A proline on one strand of the target, elongation factor GreAB from Hylemonella, marked out this site: in the starting nanobody, side chains from the framework, CDR1 and CDR3 all converged on it. Every structure and binding outcome described here came from computation, and none from experiment.

Target sequence: MSVRHQDELLLTESNYARLSQLKDGALLELLDAADVVPDAQAPDDLVTMRGQVRVRHETSGQEQTLTMCWPEDVKPEEGRISVLSPIGTALLGRRAGAWVALRLPGGQSQRLRIEALL

Starting nanobody: QVQLVESGGGLVQPGGSLRLSCAASGFTINELDMYWVRQAPGKGPEWLSHMSTGGGSTKYTDSVKGRFTISRDNAKNTLYLQMNSLKPDDTAVYYCVASVGFPFGLRYWGQGTQVTVSS

Backbone model:
Amino acid sequence: MSVRHQDELLLTESNYARLSQLKDGALLELLDAADVVPDAQAPDDLVTMRGQVRVRHETSGQEQTLTMCWPEDVKPEEGRISVLSPIGTALLGRRAGAWVALRLPGGQSQRLRIEALL
Amino acid sequence: QVQLVESGGGLVQPGGSLRLSCAASGFTINELDMYWVRQAPGKGPEWLSHMSTGGGSTKYTDSVKGRFTISRDNAKNTLYLQMNSLKPDDTAVYYCVASVGFPFGLRYWGQGTQVTVSS
């Protein structure tokens, strides 16, 4: 994975439009910073609202598979996470191979690598 | 230290109302996803309601939709659950839960507050 993908933040036109309709303050920085691309031009390794994402924790090396969903579809007991959650907003629009930082309460943080889109 | 403290539970008759509070400390409640979860004796946890970090999105499970309302007061750093039209089946310990969104693992739970709906 090239270093150039590490800093990219891309949203598909359909995701951008729907995220804008949520009118949620958690999305302001994401929507302002992202480059918007037509859905057909989205890279195959882009985290979108479709499919599953496997991440690897930097410190432990442990992996988790996440299913991102719209807020009305959240089911924590089934591992479906909201796009509006801290981890959802950190991952959306990033590409496989990128590292993301997740800030935890109490001043701690974790780094996660996006290992694969499933 | 992250801490969530629930209050406002008690004994109420069927058809009655209660308002639960969850006072948060160690973080600002708009930083994390917030949930209400209940657990009745001998049953697994039931995830009732969710509020997004931005507060613009909420969700309810079918068993409480229309009867329960999640809300928050950012100035008081407190999450609320307004419970109306209470039924005996709503008897449970109610928990406030905060999460960064991991499907398994790191979640912050309060101690719980007992709600008992009985005639």

Residues are numbered sequentially along each chain, without an antibody scheme. The proline was target Pro105, met by binder Val2, Phe27, Leu32 and Tyr108. Binder Val100, Phe102 and Pro103 covered a largely hydrophobic patch including target Leu66, Ile87 and Leu102, while CDR2 lay against target Pro71, Val74 and Leu84. This design served as the first lead.

## Mutant 1: positions 31 and 57

With Glu31Tyr and Ser57Leu in place, the binder was predicted to underperform the starting design by a wide margin. In CDR1, tyrosine only grazed target Pro86, as glutamate had, and in CDR2, leucine took over serine's contact with target Pro71. These unchanged contacts did not explain the loss or show which substitution caused it.

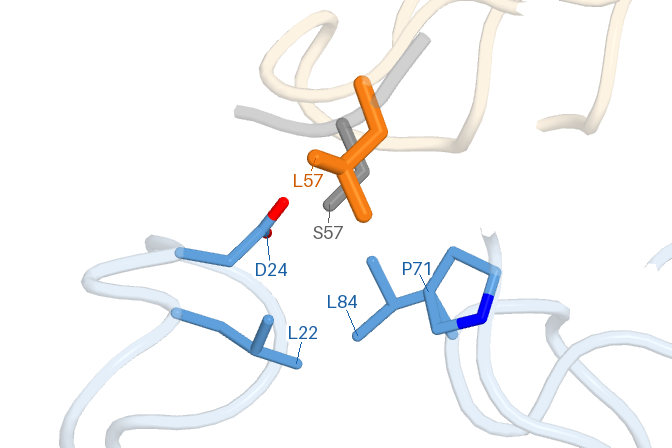
Ser57Leu is shown with target Asp24, Pro71 and Leu84, the old side chain in gray, the new one in orange and the target residues in blue. The close-ups each come from a single predicted structure, whose polar contacts are dashed; the text goes by what most predictions agree on, which may be fewer bonds.

## Mutant 2: positions 27 and 32

Under Phe27Tyr and Leu32Val, computed affinity fell sharply. Both original CDR1 side chains had rested on target Pro105, and the mutant could not be placed reliably on the target. Adding a hydroxyl or shortening the leucine may have disturbed this nonpolar cluster, but there was no dependable structure to check.

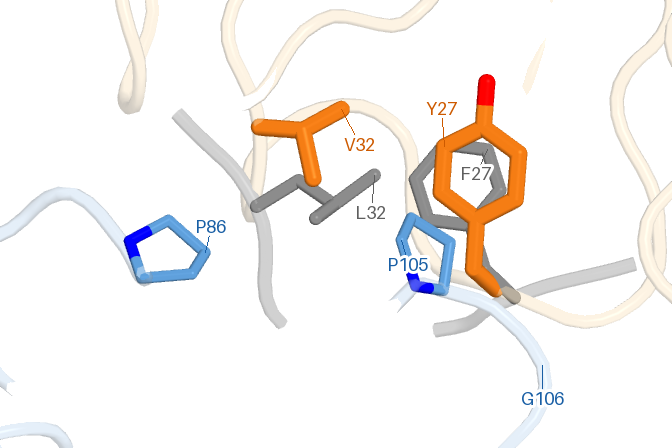
Phe27Tyr and Leu32Val are shown with target Pro86, Pro105 and Gly106.

## Mutant 3: positions 32 and 101

The mutant carrying Leu32Phe and Gly101Arg was expected to bind far less strongly. Binder Leu32 had lain against target Pro105, while Gly101 in CDR3 had skimmed target Ile81, Ser85 and Ile87. Either larger side chain might have lacked room, although the modelled complex was too uncertain to tell.

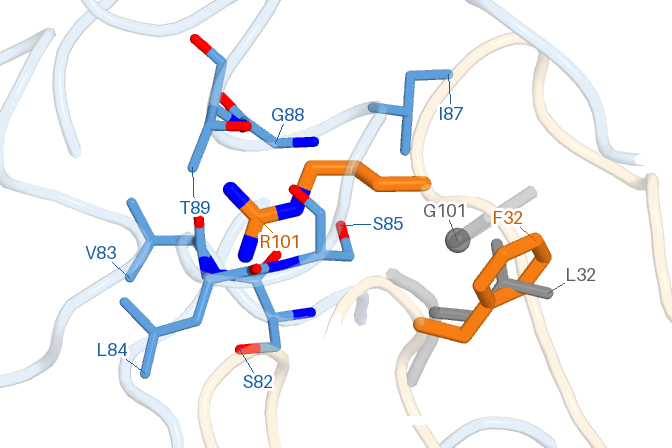
Leu32Phe and Gly101Arg are laid onto the earlier design's pose, with target Ser82, Leu84, Ser85 and Ile87.

## Mutant 4: positions 33 and 57

The binder with Asp33Glu and Ser57Val was predicted to bind more avidly than the starting design, and it became the current lead. The longer acid still met target Ser85, and valine still met target Pro71, whose ring may suit a small nonpolar partner. Binder Gly26 gained a backbone hydrogen bond with target Gly106. Meanwhile, binder Ser52 and Lys59 lost their packing against target Leu84 and Val74, respectively, and binder Thr53 lost its hydrogen bond to target Leu84. This mixed exchange did not clearly account for the gain, and neither substitution could be credited alone.

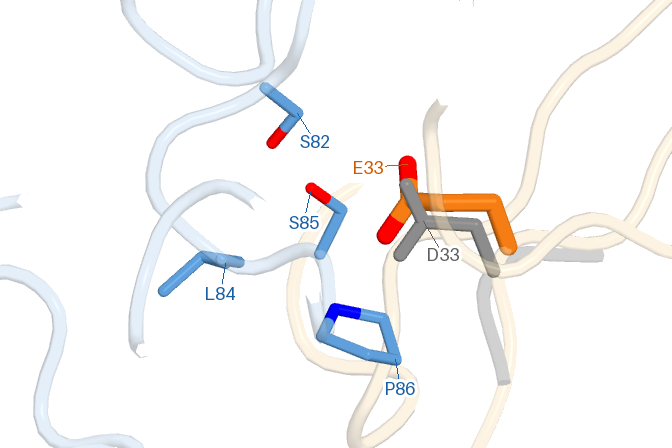
Asp33Glu is shown with target Ser82, Leu84, Ser85 and Pro86.

## Mutant 5: position 103

After Pro103Trp, the complex was expected to form less readily. The CDR3 proline had sat against target Leu66 and Gly79, whereas tryptophan left Leu66 and lay along target Pro76 through Gly79. Binder Leu106 replaced Val100 against target Leu104, and binder Phe102 lost target Leu102. Trading a leucine for a stretch containing target Glu77 and Glu78 plausibly served the large ring poorly.

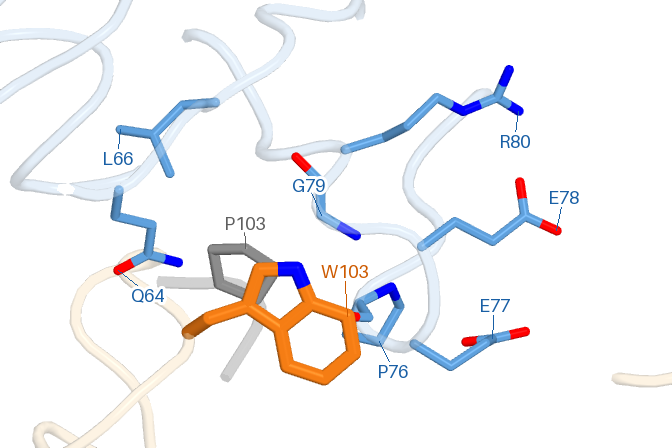
Pro103Trp is shown with target Leu66, Pro76, Glu77, Glu78 and Gly79.

## Mutant 6: position 102

Phe102Leu appeared beneficial to predicted binding and joined Asp33Glu and Ser57Val in the current lead. The new leucine kept target Gln64, Ile87 and Leu102 but gave up target His57, Leu66 and Leu112. Binder Phe104 now reached target Gln64, binder Leu106 replaced Val100 against target Leu104, and the hydrogen bond from binder Gly26 disappeared. A smaller hydrophobic side chain may have let the rest of CDR3 settle more favorably.

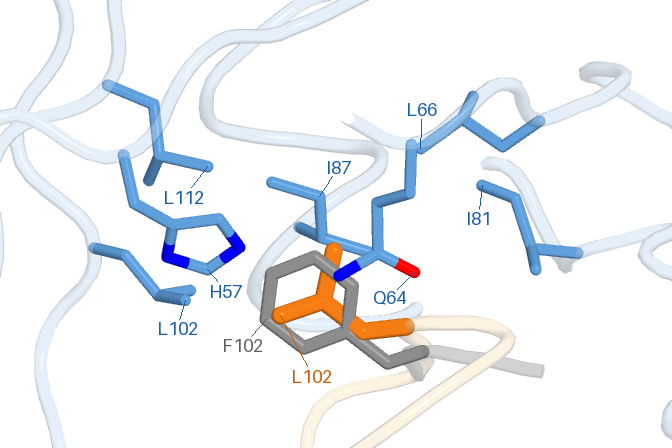
Phe102Leu is shown with target His57, Gln64, Leu66, Ile87, Leu102 and Leu112.

## Mutant 7: positions 52 and 106

With Ser52Thr and Leu106Pro in place, the modelled binder fell far short of the current lead. Threonine pressed against target Leu84, which serine had only brushed, and hydrogen-bonded to target Asp24. Proline, however, kept just a trace of leucine's contact with target Leu104. Neighbors shifted too: binder Thr58 replaced Val57 on target Pro71, and binder Leu102 exchanged target Gln64 for Leu66. This pair alone could not apportion the loss.

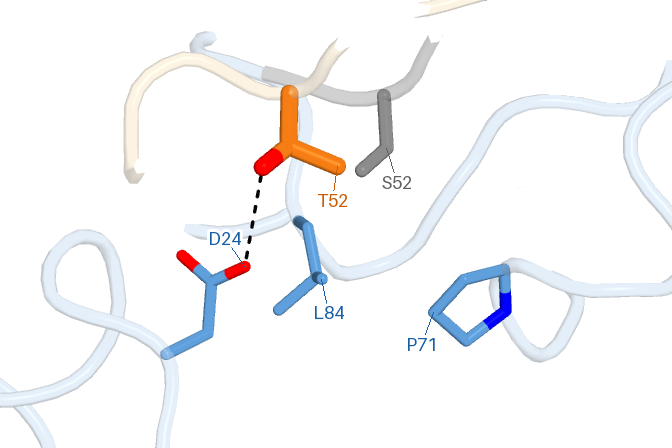
Ser52Thr is shown with target Asp24, Pro71 and Leu84.

## Mutant 8: position 106

Under Leu106Pro alone, predicted affinity went down. The contact with target Leu104 vanished, and the restored backbone hydrogen bond between binder Gly26 and target Gly106 did not compensate. Lost packing between the leucines, or proline's constraint on the loop, was a likely cause. The milder decline suggested that Ser52Thr had added to the previous mutant's loss.

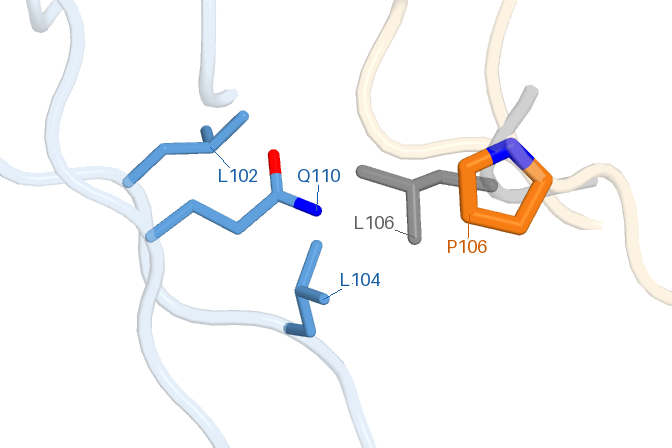
Leu106Pro is shown with target Leu102, Leu104 and Gln110.

## Mutant 9: positions 53 and 106

The mutant combining Thr53Ala and Leu106Pro was computed to bind less strongly. Alanine, like threonine, made only glancing contact with target Asp24 and Leu84 through Pro86, and proline again largely withdrew from target Leu104. New packing, including binder Val100 on that leucine, did not rescue the design. The result resembled Leu106Pro alone, suggesting that alanine changed little.

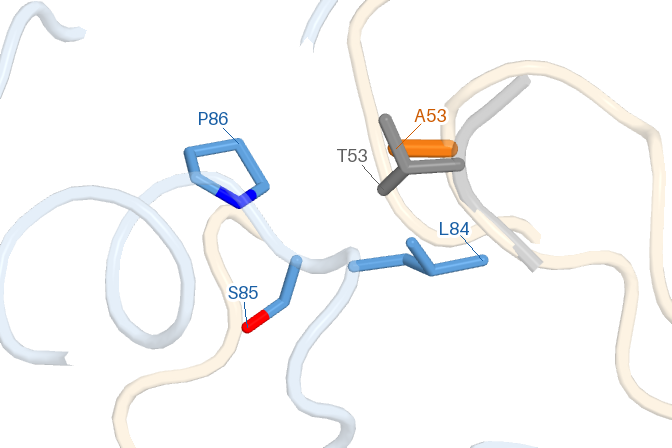
Thr53Ala is shown with target Leu84, Ser85 and Pro86.

## Mutant 10: positions 32 and 108

The binder with Leu32Val and Tyr108Asp was expected to bind far less avidly than the current lead. Binder Tyr108 had leaned on target Pro105, while binder Leu32 by now only grazed target Pro86 and Pro105. No trustworthy arrangement emerged for the mutant. A carboxylate would be a poor replacement for an aromatic ring against proline, but every mutant altering Leu32 had been similarly hard to place, so either substitution could have been responsible.

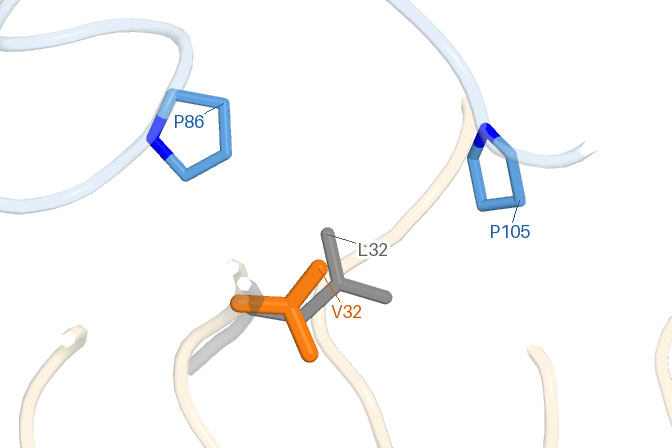
Leu32Val is laid onto the earlier design's pose, with target Pro86 and Pro105.

## Mutant 11: positions 53 and 106

After Thr53Ser and Leu106Ile, the complex was predicted to form much less readily. Serine turned a faint contact into a hydrogen bond to the backbone of target Leu84, and binder Ser52 and Gly54 gained hydrogen bonds to target Asp24. In CDR3, isoleucine failed to hold target Leu104, and binder Leu102 and Phe104 stopped packing against target Gln64. Those losses may have outweighed the CDR2 gains, though neither substitution was tested alone.

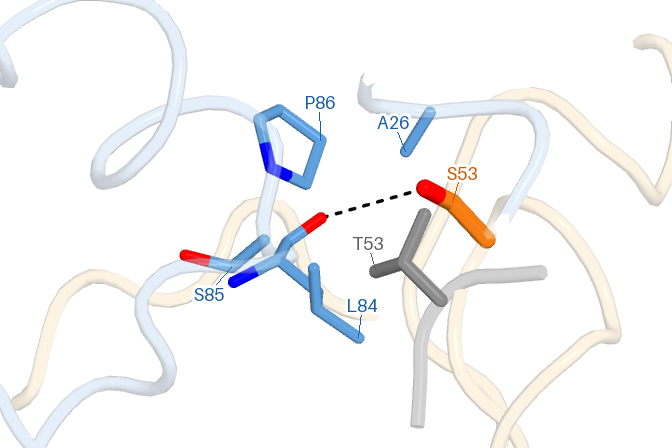
Thr53Ser is shown with target Ala26, Leu84, Ser85 and Pro86.

## Mutant 12: position 103 revisited

Pro103Trp, now alongside Phe102Leu, appeared strongly detrimental to modelled binding. Tryptophan retained target Gly79 but again lost target Leu66, and binder Leu102 slipped off target Gln64. A smaller neighbor evidently did not help the bulky ring fit where proline had.

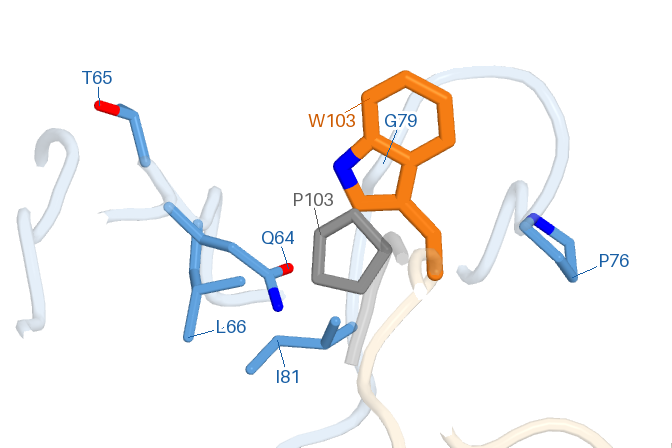
Pro103Trp is shown with target Gln64, Leu66, Pro76 and Gly79.

## Mutant 13: position 55

With Gly55Thr in place, the binder roughly matched the current lead in the predictions, and the substitution was not kept. Glycine had made no stable contact, whereas threonine lay against target Asp24 and hydrogen-bonded to it through its own backbone. Binder Thr53 also bonded to the backbone of target Leu84, and binder Lys59 regained packing on target Val74. The new polar contacts may only have repaid the cost of displacing water.

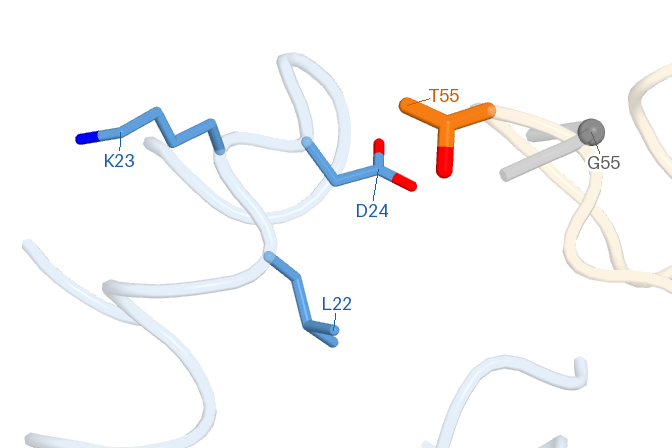
Gly55Thr is shown with target Leu22, Lys23 and Asp24.

## Mutant 14: positions 35 and 59

Under Tyr35Leu and Lys59Arg, computed affinity dropped steeply. Leucine kept tyrosine's contact with target Pro76. Arginine exchanged lysine's hydrogen bond to the backbone of target Val74 for one to that of Glu72, and lay across target Pro71 and Glu72. Binder Ser52 and Thr53 gained contacts, but binder Leu102 and Phe104 lost their packing on target Gln64. Either substitution might have shifted the nanobody at CDR3's expense.

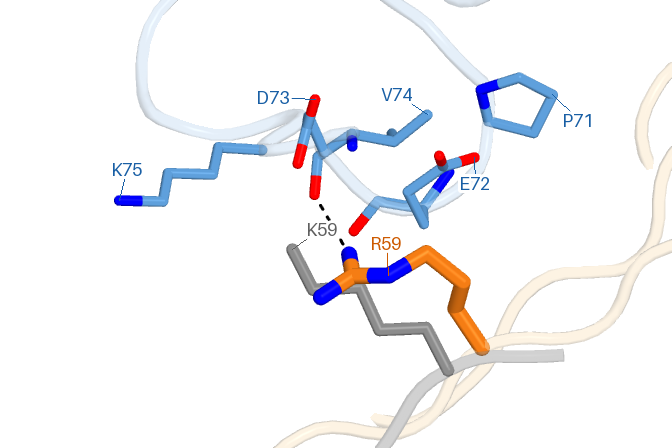
Lys59Arg is shown with target Pro71 through Lys75.

## Mutant 15: tyrosine at position 103

The Pro103Tyr mutant was predicted to bind less strongly. Tyrosine lay along target Glu77 through Gly79 and hydrogen-bonded to the Glu77 backbone, while its own backbone bonded to target Gln64. Like tryptophan, it abandoned target Leu66, supporting the inference that proline's compact fit or its shaping of the loop mattered more than added polar contacts.

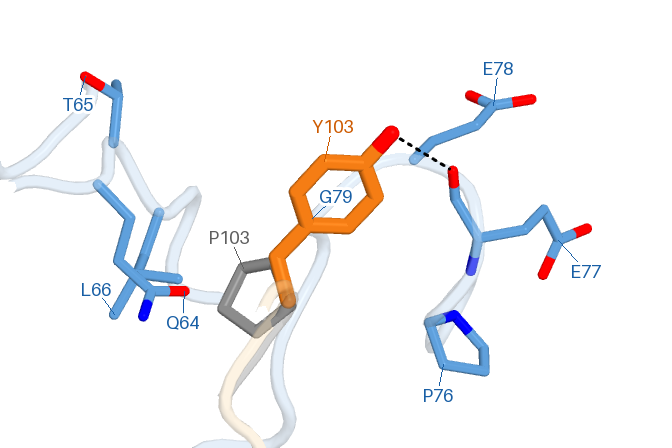
Pro103Tyr is shown with target Gln64, Leu66, Glu77, Glu78 and Gly79.

## Mutant 16: positions 55 and 104

The binder with Gly55Thr and Phe104Leu was expected to bind about as avidly as the current lead, which stayed in place. Threonine again engaged target Asp24, and leucine preserved both phenylalanine's packing and its backbone hydrogen bond with target Gln64. Since Gly55Thr alone had also been neutral, binder position 104 did not seem to need an aromatic ring.

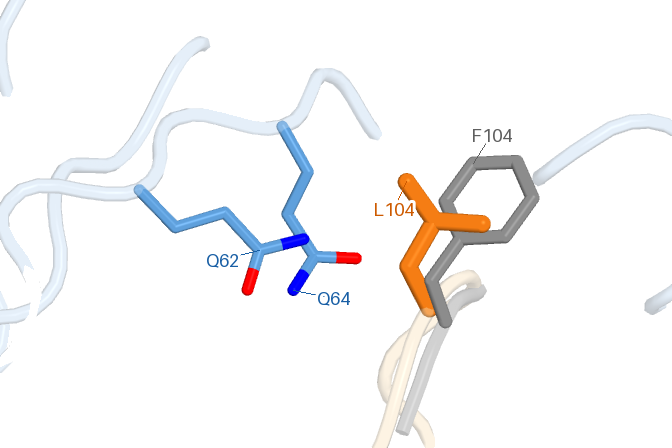
Phe104Leu is shown with target Gln62 and Gln64.

## The resulting design and the target's preferences

The best design was mutant 6, carrying Asp33Glu, Ser57Val and Phe102Leu. It was predicted to bind far better than the starting nanobody, with a confidently modelled interface.

Final sequence: QVQLVESGGGLVQPGGSLRLSCAASGFTINELEMYWVRQAPGKGPEWLSHMSTGGGVTKYTDSVKGRFTISRDNAKNTLYLQMNSLKPDDTAVYYCVASVGLPFGLRYWGQGTQVTVSS

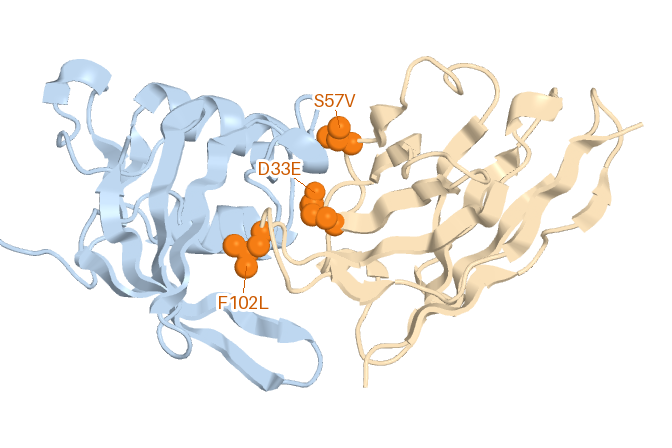
The whole final complex is shown with the target in pale blue, the binder in pale orange and the side chains that differ from the start as orange spheres.

The predictions favored a compact, hydrophobic CDR3. Binder Val100 packed against target Pro86 and Leu102 and shared a backbone hydrogen bond with target Ile87. Binder position 102 preferred leucine to phenylalanine, position 103 preferred proline against target Leu66, and position 106 did best with leucine against target Leu104. Either phenylalanine or leucine at binder position 104 served target Gln64.

Around that core, the favored design kept binder Val2, Phe27 and Tyr108 on target Pro105, with binder Leu32 nearby. Binder Tyr35 and Trp47 offered aromatic surfaces to target Pro76, and binder His50 and Lys59 held target Val74. Binder Glu33 and Val57, supported only as a pair, met target Ser85 and Pro71.

The predictions argued against large aromatics at binder position 103 and proline at 106. Less specifically, they disfavored the paired substitutions around target Pro105 and those at binder positions 35 and 59. Extra hydrogen bonds from CDR2 to target Asp24 never came with a predicted gain, and every mutant in which binder Leu102 lost target Gln64 fared far worse, so preserving CDR3 packing appeared to matter more than adding polar contacts.